# A nanobody against a bacterial DUF4242 protein

The target was a DUF4242 domain-containing protein from bacteria.

Target sequence: MNLYAILRRDGFADGPTLEAAAARSTEVGNSMPDDVRWIRSYVLGEGSGALGTVCIYEASSEEAIRRHAEAADLPVSEIIPIQDTVVVRPDPA

Starting nanobody: QLQLVESGGGLVQAGGSMRLSCAASRNSGILSTGWHRQAPGKQRELVAKIFVIFTSYADSVKGRFTISRDNTKNTVYLQMNSLKVEDTAVYYCAAYLPSDSETYWGQGTQVTVSS

Here is the predicted structure of the unmutated complex.
């Protein structure tokens, strides 16, 4: 599997909506472990007041990511293959 | 795995305040952390939860209890003010790790509120 960045811009109205989406995402991802694997997400404060995310997944293909998002009812703004990773520091504590 | 250690419980008079701490063995990978309580003869109930930057509370504690997080110490706090006798319970810290599809629990800390 390769790494992908998934942008979900303005995808969630509030915290409860995001929490429900995370639960659906986990359930669906666990049903297709050879196709997607959640690595991390960054939660974005959008200018609209809504929430967005940058989700980092391992996936077998972009199509696998779209199948996962459809099954979990997740917004997808853009799917970008990650060519390489540079870690200057670990994530903050 | 993930280890959670609660501290800060004890005996307090009604109307008093107390702060519980929940130290986690790591910070990464935790999607949500919360406090539950179990009074004698009752089922365990959710008291407060933090998911990302969002907090939620049981109706019975709203306005009296505050959950907060210090990521530099891998610690979640429950500040309990205006304590009542009915708040007497064992308080448990819980954290959900989506990578494990598991909820991890601490050993619990006793809070006793005397009149």
């Amino acid at each position: 599997m390769n790494l992908y960045a998934i942008l979900r811009r303005d995808g969630f109205a509030d915290g409860p909506t995001l929490e429900a989406a995370a639960a659906r995402s986990t359930e669906v991802g666990n049903s297709m472990p050879d196709d997607v694997r959640w690595i991390r997400s960054y939660v974005l404060g959008e200018g609209s007041g809504a929430l967005g995310t940058v989700c980092i997944y391992e996936a077998s293909s972009e199509e696998a990511i779209r199948r996962h998002a459809e099954a979990a009812d997740l917004p997808v703004s853009e799917i970008i293959p990650i060519q390489d990773t540079v870690v200057v520091r670990p994530d903050p504590a | 795995q993930l280890q959670l250690v609660e501290s800060g419980g004890g005996l307090v008079q009604a109307g008093g305040s107390m702060r519980l701490s929940c130290a986690a063995s790591r910070n990464s990978g935790i999607l949500s952390t919360g406090w539950h309580r179990q009074a004698p003869g009752k089922q365990r109930e959710l008291v407060a939860k933090i998911f990302v930057i969002f907090t939620s509370y049981a109706d019975s504690v709203k306005g009296r209890f505050t959950i907060s997080r210090d990521n530099t110490k891998n610690t979640v706090y429950l500040q309990m003010n205006s304590l009542k006798v009915e708040d007497t319970a064992v308080y448990y810290c819980a954290a959900y790790l989506p990578s494990d599809s598991e909820t991890y629990w601490g050993q619990g800390t006793q809070v006793t509120v005397s009149s």

Every structure and binding effect described here was computed, not measured.

## CDR2 and CDR3 along the target helix

After F51→R and Y96→R (numbered sequentially along the chain), the nanobody was predicted to hold the target far more loosely than the starting design, which served as the first reference. In CDR2, F51 had rested against target L18, E19 and A22, while Y96 in CDR3 only grazed target T26. The mutant could not be placed reliably on the target. A charge in place of the well-packed F51 ring was a plausible cause, though Y96→R may have contributed.

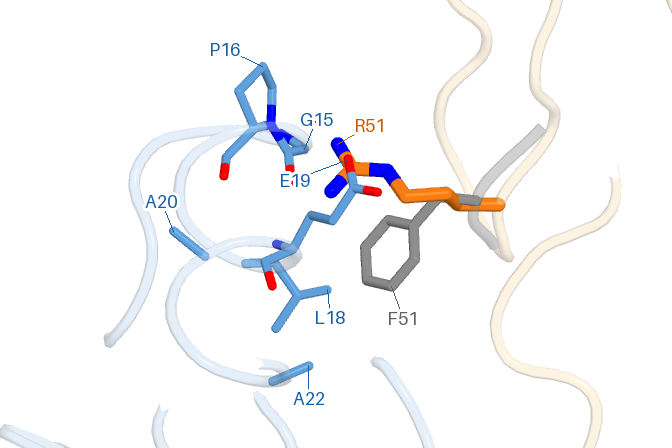
F51→R overlaid on the reference pose near target L18, E19 and A22, with the old side chain gray, the new one orange and target residues blue. The close-ups each come from a single predicted structure, whose polar contacts are dashed; the discussion ignores those that don't recur across predictions.

As a result of F54→L and S101→H, predicted affinity was lost. The binder's F54 had lain against target G15 and L51, whereas leucine met G15 and P16 and no longer reached L51. H101 kept the serine's hydrogen bond to target N30 and added packing there, so the shorter reach of leucine seemed the likelier cost.

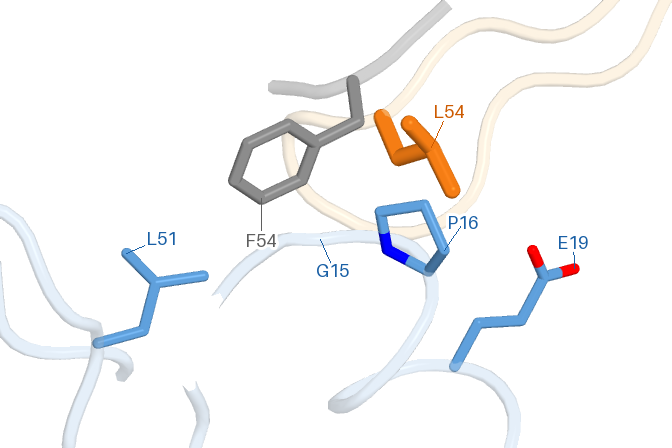
F54→L with target G15, P16 and L51.

Had K49→G, F51→V and P98→Q been adopted, the reference would have been by far the better predicted binder. These substitutions removed the lysine that formed a salt bridge with target E19, shrank the F51 side chain, and put a polar group where proline had leaned on target W38. No dependable bound structure emerged, and any of them could have been responsible.

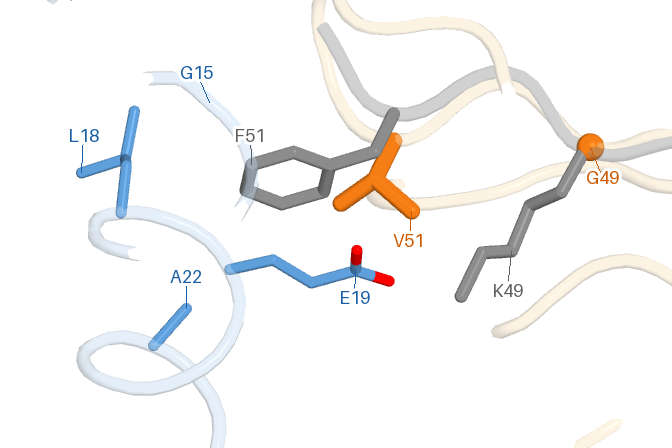
F51→V and K49→G overlaid on the reference pose, with target L18, E19 and A22.

After N27→H and F51→R, the modelled hold on the target was much looser than that of the reference, with no clear binding orientation. N27 in CDR1 had only brushed target A93. Arginine at binder position 51 had now fared badly with different partners, which suggested that the patch around target L18 and A22 preferred a nonpolar ring.

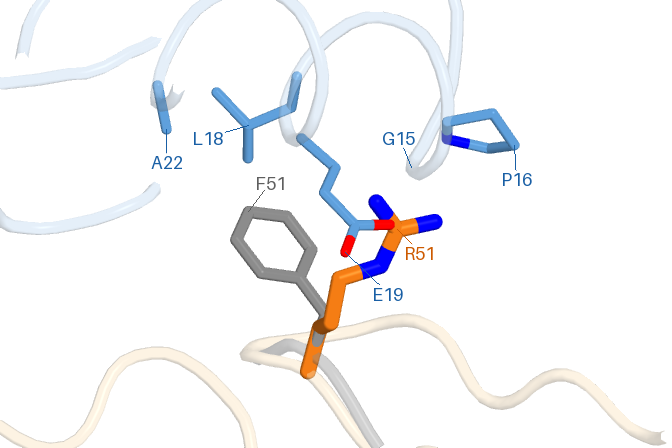
F51→R superimposed on the reference pose beside target G15, L18, E19 and A22.

## CDR3 around target N30 and W38

As a result of S28→D, P98→M and S99→L, predicted affinity was gained, and this mutant became the reference. M98 kept the contact with target W38, reached T26 and made a backbone hydrogen bond to N30. L99 lightly touched target N30, while position 28 had no lasting contact before or after. In CDR1, L31 settled against target A22 and A23, and S32 gained a hydrogen bond to target E19. Exchanging a rigid proline for a long, flexible methionine may have let the loops seat better, although that change was not tested alone.

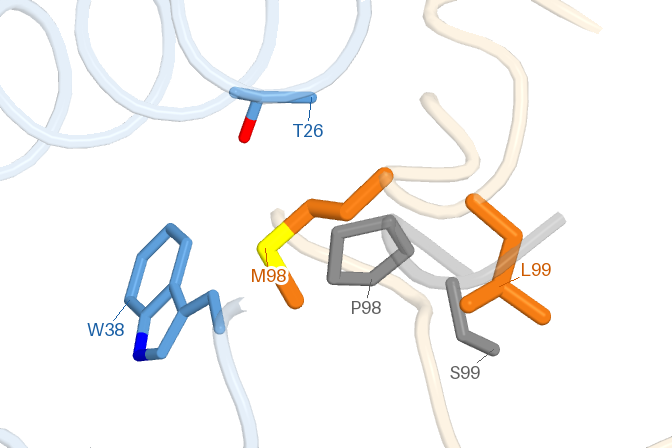
P98→M and S99→L with target T26 and W38.

Once V52→L and L99→P went ahead, the reference was outperformed in the predictions, and both substitutions were carried forward. V52 had contacted target V43 in the starting design but no longer did so steadily, and the longer leucine just reached target L18 and V43. P99 turned a glancing contact with target N30 into a backbone hydrogen bond. Either adjustment could have supplied the gain.

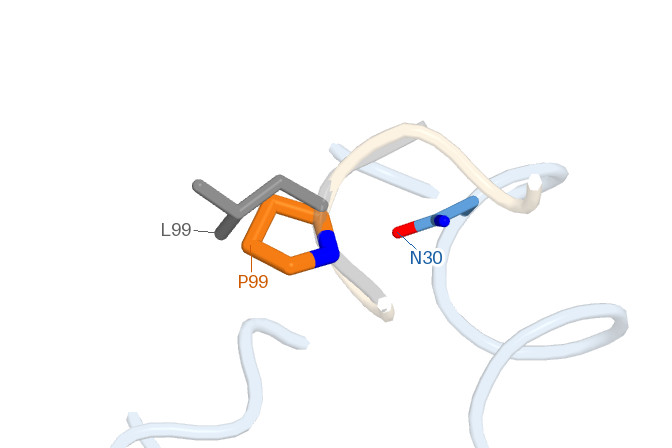
L99→P beside target N30.

After L97→D, P99→L and E102→R, the nanobody was expected to grip the target more tightly than the reference did, and this mutant took its place. Binder positions 97 and 102 had no steady contact in either form, and L99 kept the backbone hydrogen bond to target N30. M98 even lost its packing against target T26. The contacts did not explain the improvement.

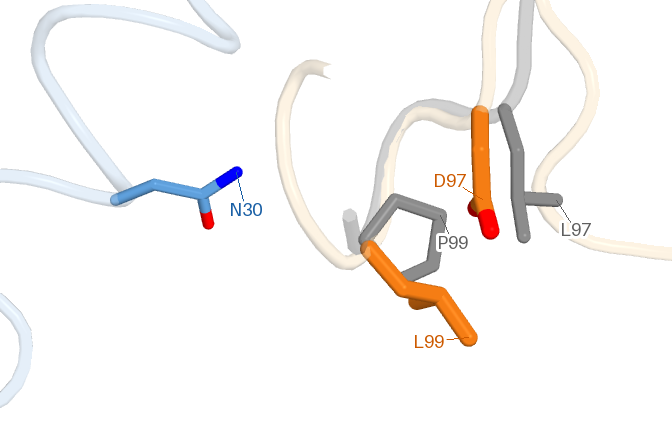
P99→L and L97→D with target N30.

As a result of S32→N, L52→Y and S101→W, a great deal of predicted affinity was lost, and the reference stayed. S32 had hydrogen-bonded to target E19, L52 had skimmed target L18 and V43, and S101 had sat against target E27 while bonding to N30. Each replacement was larger, so crowding was a reasonable guess, but the mutant gave no trustworthy complex in which to check it.

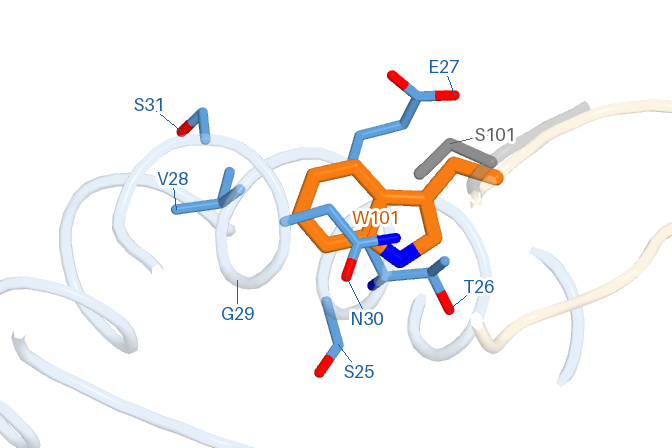
S101→W overlaid on the reference pose, with target T26, E27 and N30.

If L52→V, L99→P and S101→A had gone ahead, the computed binding would have fallen far short of the reference. Lacking a hydroxyl, A101 lost the hydrogen bond to target N30, along with the packing on E27. The backbone bonds from binder positions 98 and 99 to N30 also vanished, Y96 left target T26, and V52 made no steady contact, though L31 gained packing on target E19. Both V52 and P99 had appeared in earlier references, which cast suspicion on the alanine without isolating it.

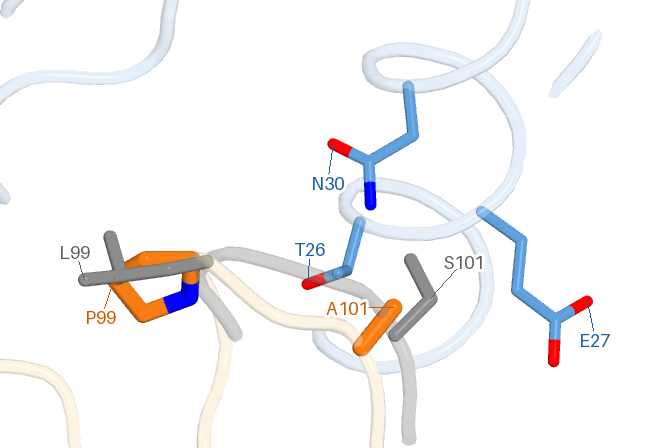
S101→A and L99→P with target T26, E27 and N30.

## CDR1 and CDR2 around target E19

After F51→S, L52→F and L99→Q, the nanobody was predicted to hold on more loosely than the reference. F51 had covered target G15, L18 and E19, whereas serine reached only E19. That glutamate also lost its hydrogen bond from binder S32 and its packing with K49, and Q99 merely grazed target N30. New packing of F52 on target L18, L31 on target E19 and M98 on target T26 may have cushioned the loss.

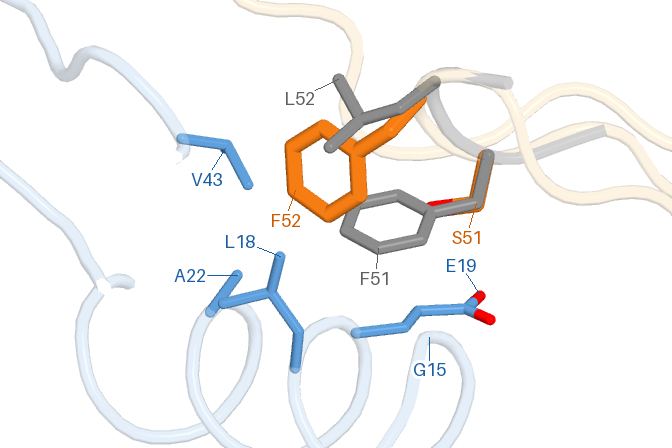
F51→S and L52→F with target G15, L18, E19 and V43.

As a result of S32→H, K49→Y and M98→Q, computed affinity dropped sharply below that of the reference. H32 and Y49 both packed against target E19 and hydrogen-bonded to it, but the salt bridge was gone. Q98 bonded to target T26, giving up the methionine's contacts with W38 and N30. L31 came away from target A22 and A23, and F51 from target G15, while framework T72 met target A93. The new contacts apparently could not replace a charge pair and nonpolar packing.

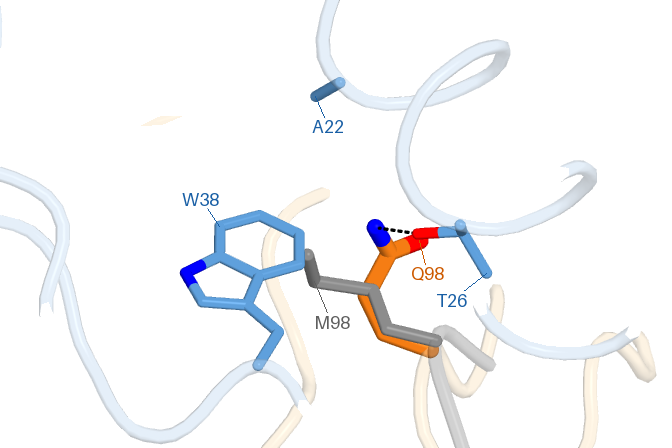
M98→Q with target A22, T26 and W38.

## The helix face from target G15 to N30

Had Y96→F and L99→A been kept, the reference would have been the better binder by prediction. In the reference, Y96 lay on target A23 and T26 and hydrogen-bonded to E27. Phenylalanine preserved the packing but had no hydroxyl for the bond. Since A99 retained the backbone bond to target N30, the missing hydroxyl was the more visible explanation, although the smaller side chain at 99 might also have mattered.

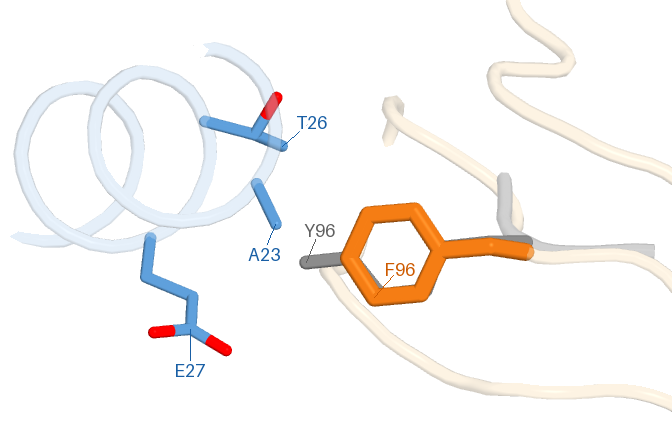
Y96→F with target A23, T26 and E27.

After F54→E and S101→H, the modelled grip was far weaker than that of the reference. E54 stayed on target G15 but lost L51, a nonpolar partner poorly suited to a carboxylate. H101 still bonded to target N30, but packed on T26 and N30 in place of E27. Its bulk may have displaced its neighbors, since Y96 left target T26 and M98 lost its bond to target N30. K49 also stopped packing on target E19.

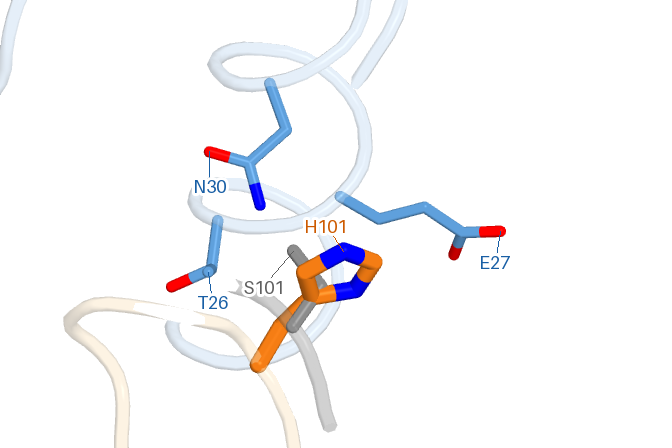
S101→H with target T26, E27 and N30.

As a result of L31→R, F51→Y and L99→V, much of the reference's predicted affinity was lost. R31 formed a new salt bridge with target E19 but gave up A23, and Y51 no longer met target G15. V99 kept its backbone bond to target N30, but M98 did not, and the packing of K49 on target E19 and Y96 on target T26 disappeared. An added charge pair seemingly could not pay for a poorer fit along the helix.

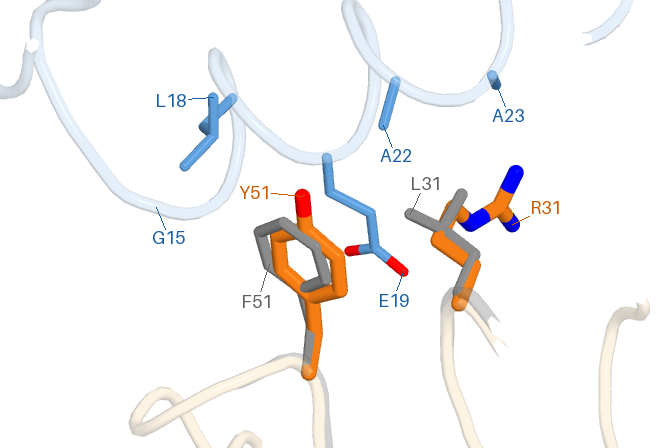
F51→Y and L31→R with target G15, L18, E19, A22 and A23.

If F54→R, Y96→N and S101→N had gone ahead, the reference would have been much the stronger predicted binder. R54 kept target L51 but lost G15, N96 made no lasting contact, and N101 rested on target T26 instead of engaging E27 and N30. L31 shifted from target A22 to E19, K49 lost its packing on E19, and M98 lost its bond to target N30. Both ends of the helix appeared less firmly held.

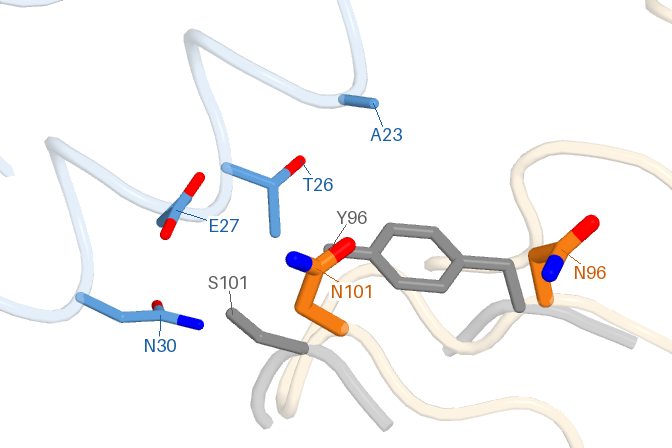
S101→N and Y96→N with target A23, T26, E27 and N30.

After F51→Y, L99→S and S101→T, the nanobody was expected to hold the target far more loosely than the reference. F51 had covered target G15, L18 and E19, and both L99 and S101 had bonded to target N30. No reliable arrangement was found for the mutant, so its contacts offered no explanation. Even an added hydroxyl at 51 or methyl at 101 may have been too much for these sites.

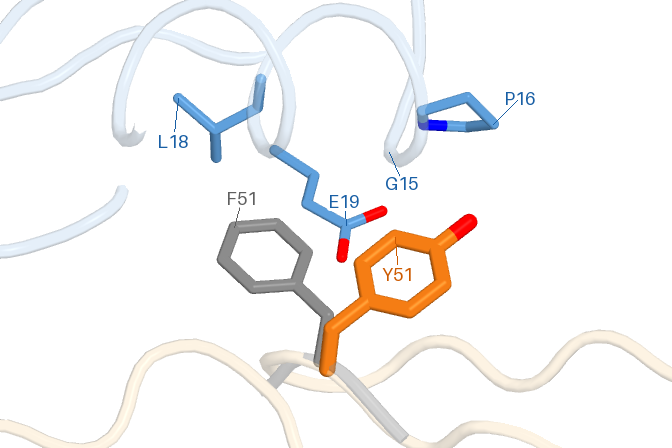
F51→Y overlaid on the reference pose, with target G15, P16, L18 and E19.

## The whole interface

The best design overall carried S28→D, V52→L, L97→D, P98→M, S99→L and E102→R, and was predicted to bind far better than the starting nanobody.

Final sequence: QLQLVESGGGLVQAGGSMRLSCAASRNDGILSTGWHRQAPGKQRELVAKIFLIFTSYADSVKGRFTISRDNTKNTVYLQMNSLKVEDTAVYYCAAYDMLDSRTYWGQGTQVTVSS

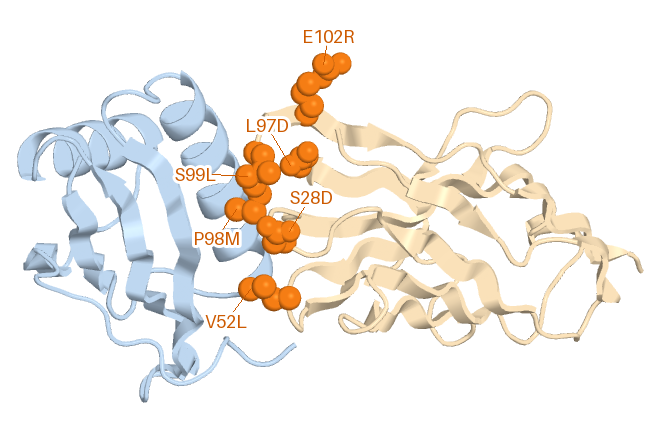
The final complex, with the target pale blue, the nanobody pale orange and the side chains that differ from the start as orange spheres.

The predictions favored nonpolar cover along the target helix, anchored by polar contacts at target E19, E27 and N30. Because substitutions always came in groups, the preference at each position remained an inference. The favored binder had phenylalanine at 51 for target G15, L18 and E19, phenylalanine at 54 for target G15 and L51, leucine at 31 for target A22 and A23, and methionine at 98 for target W38. Its polar anchors were a positive K49 and a small S32 at target E19, the Y96 hydroxyl at target E27, and a small S101 at target N30. The backbone at binder positions 98 and 99 also bonded to N30, and several side chains at 99 preserved that position's bond.

The predictions disfavored mutants that shrank F51 or F54 or made them more polar, removed the charge of K49 or the hydroxyl of Y96, or replaced S32 or S101. The predicted gains came with those anchors left intact while nearby loop residues changed.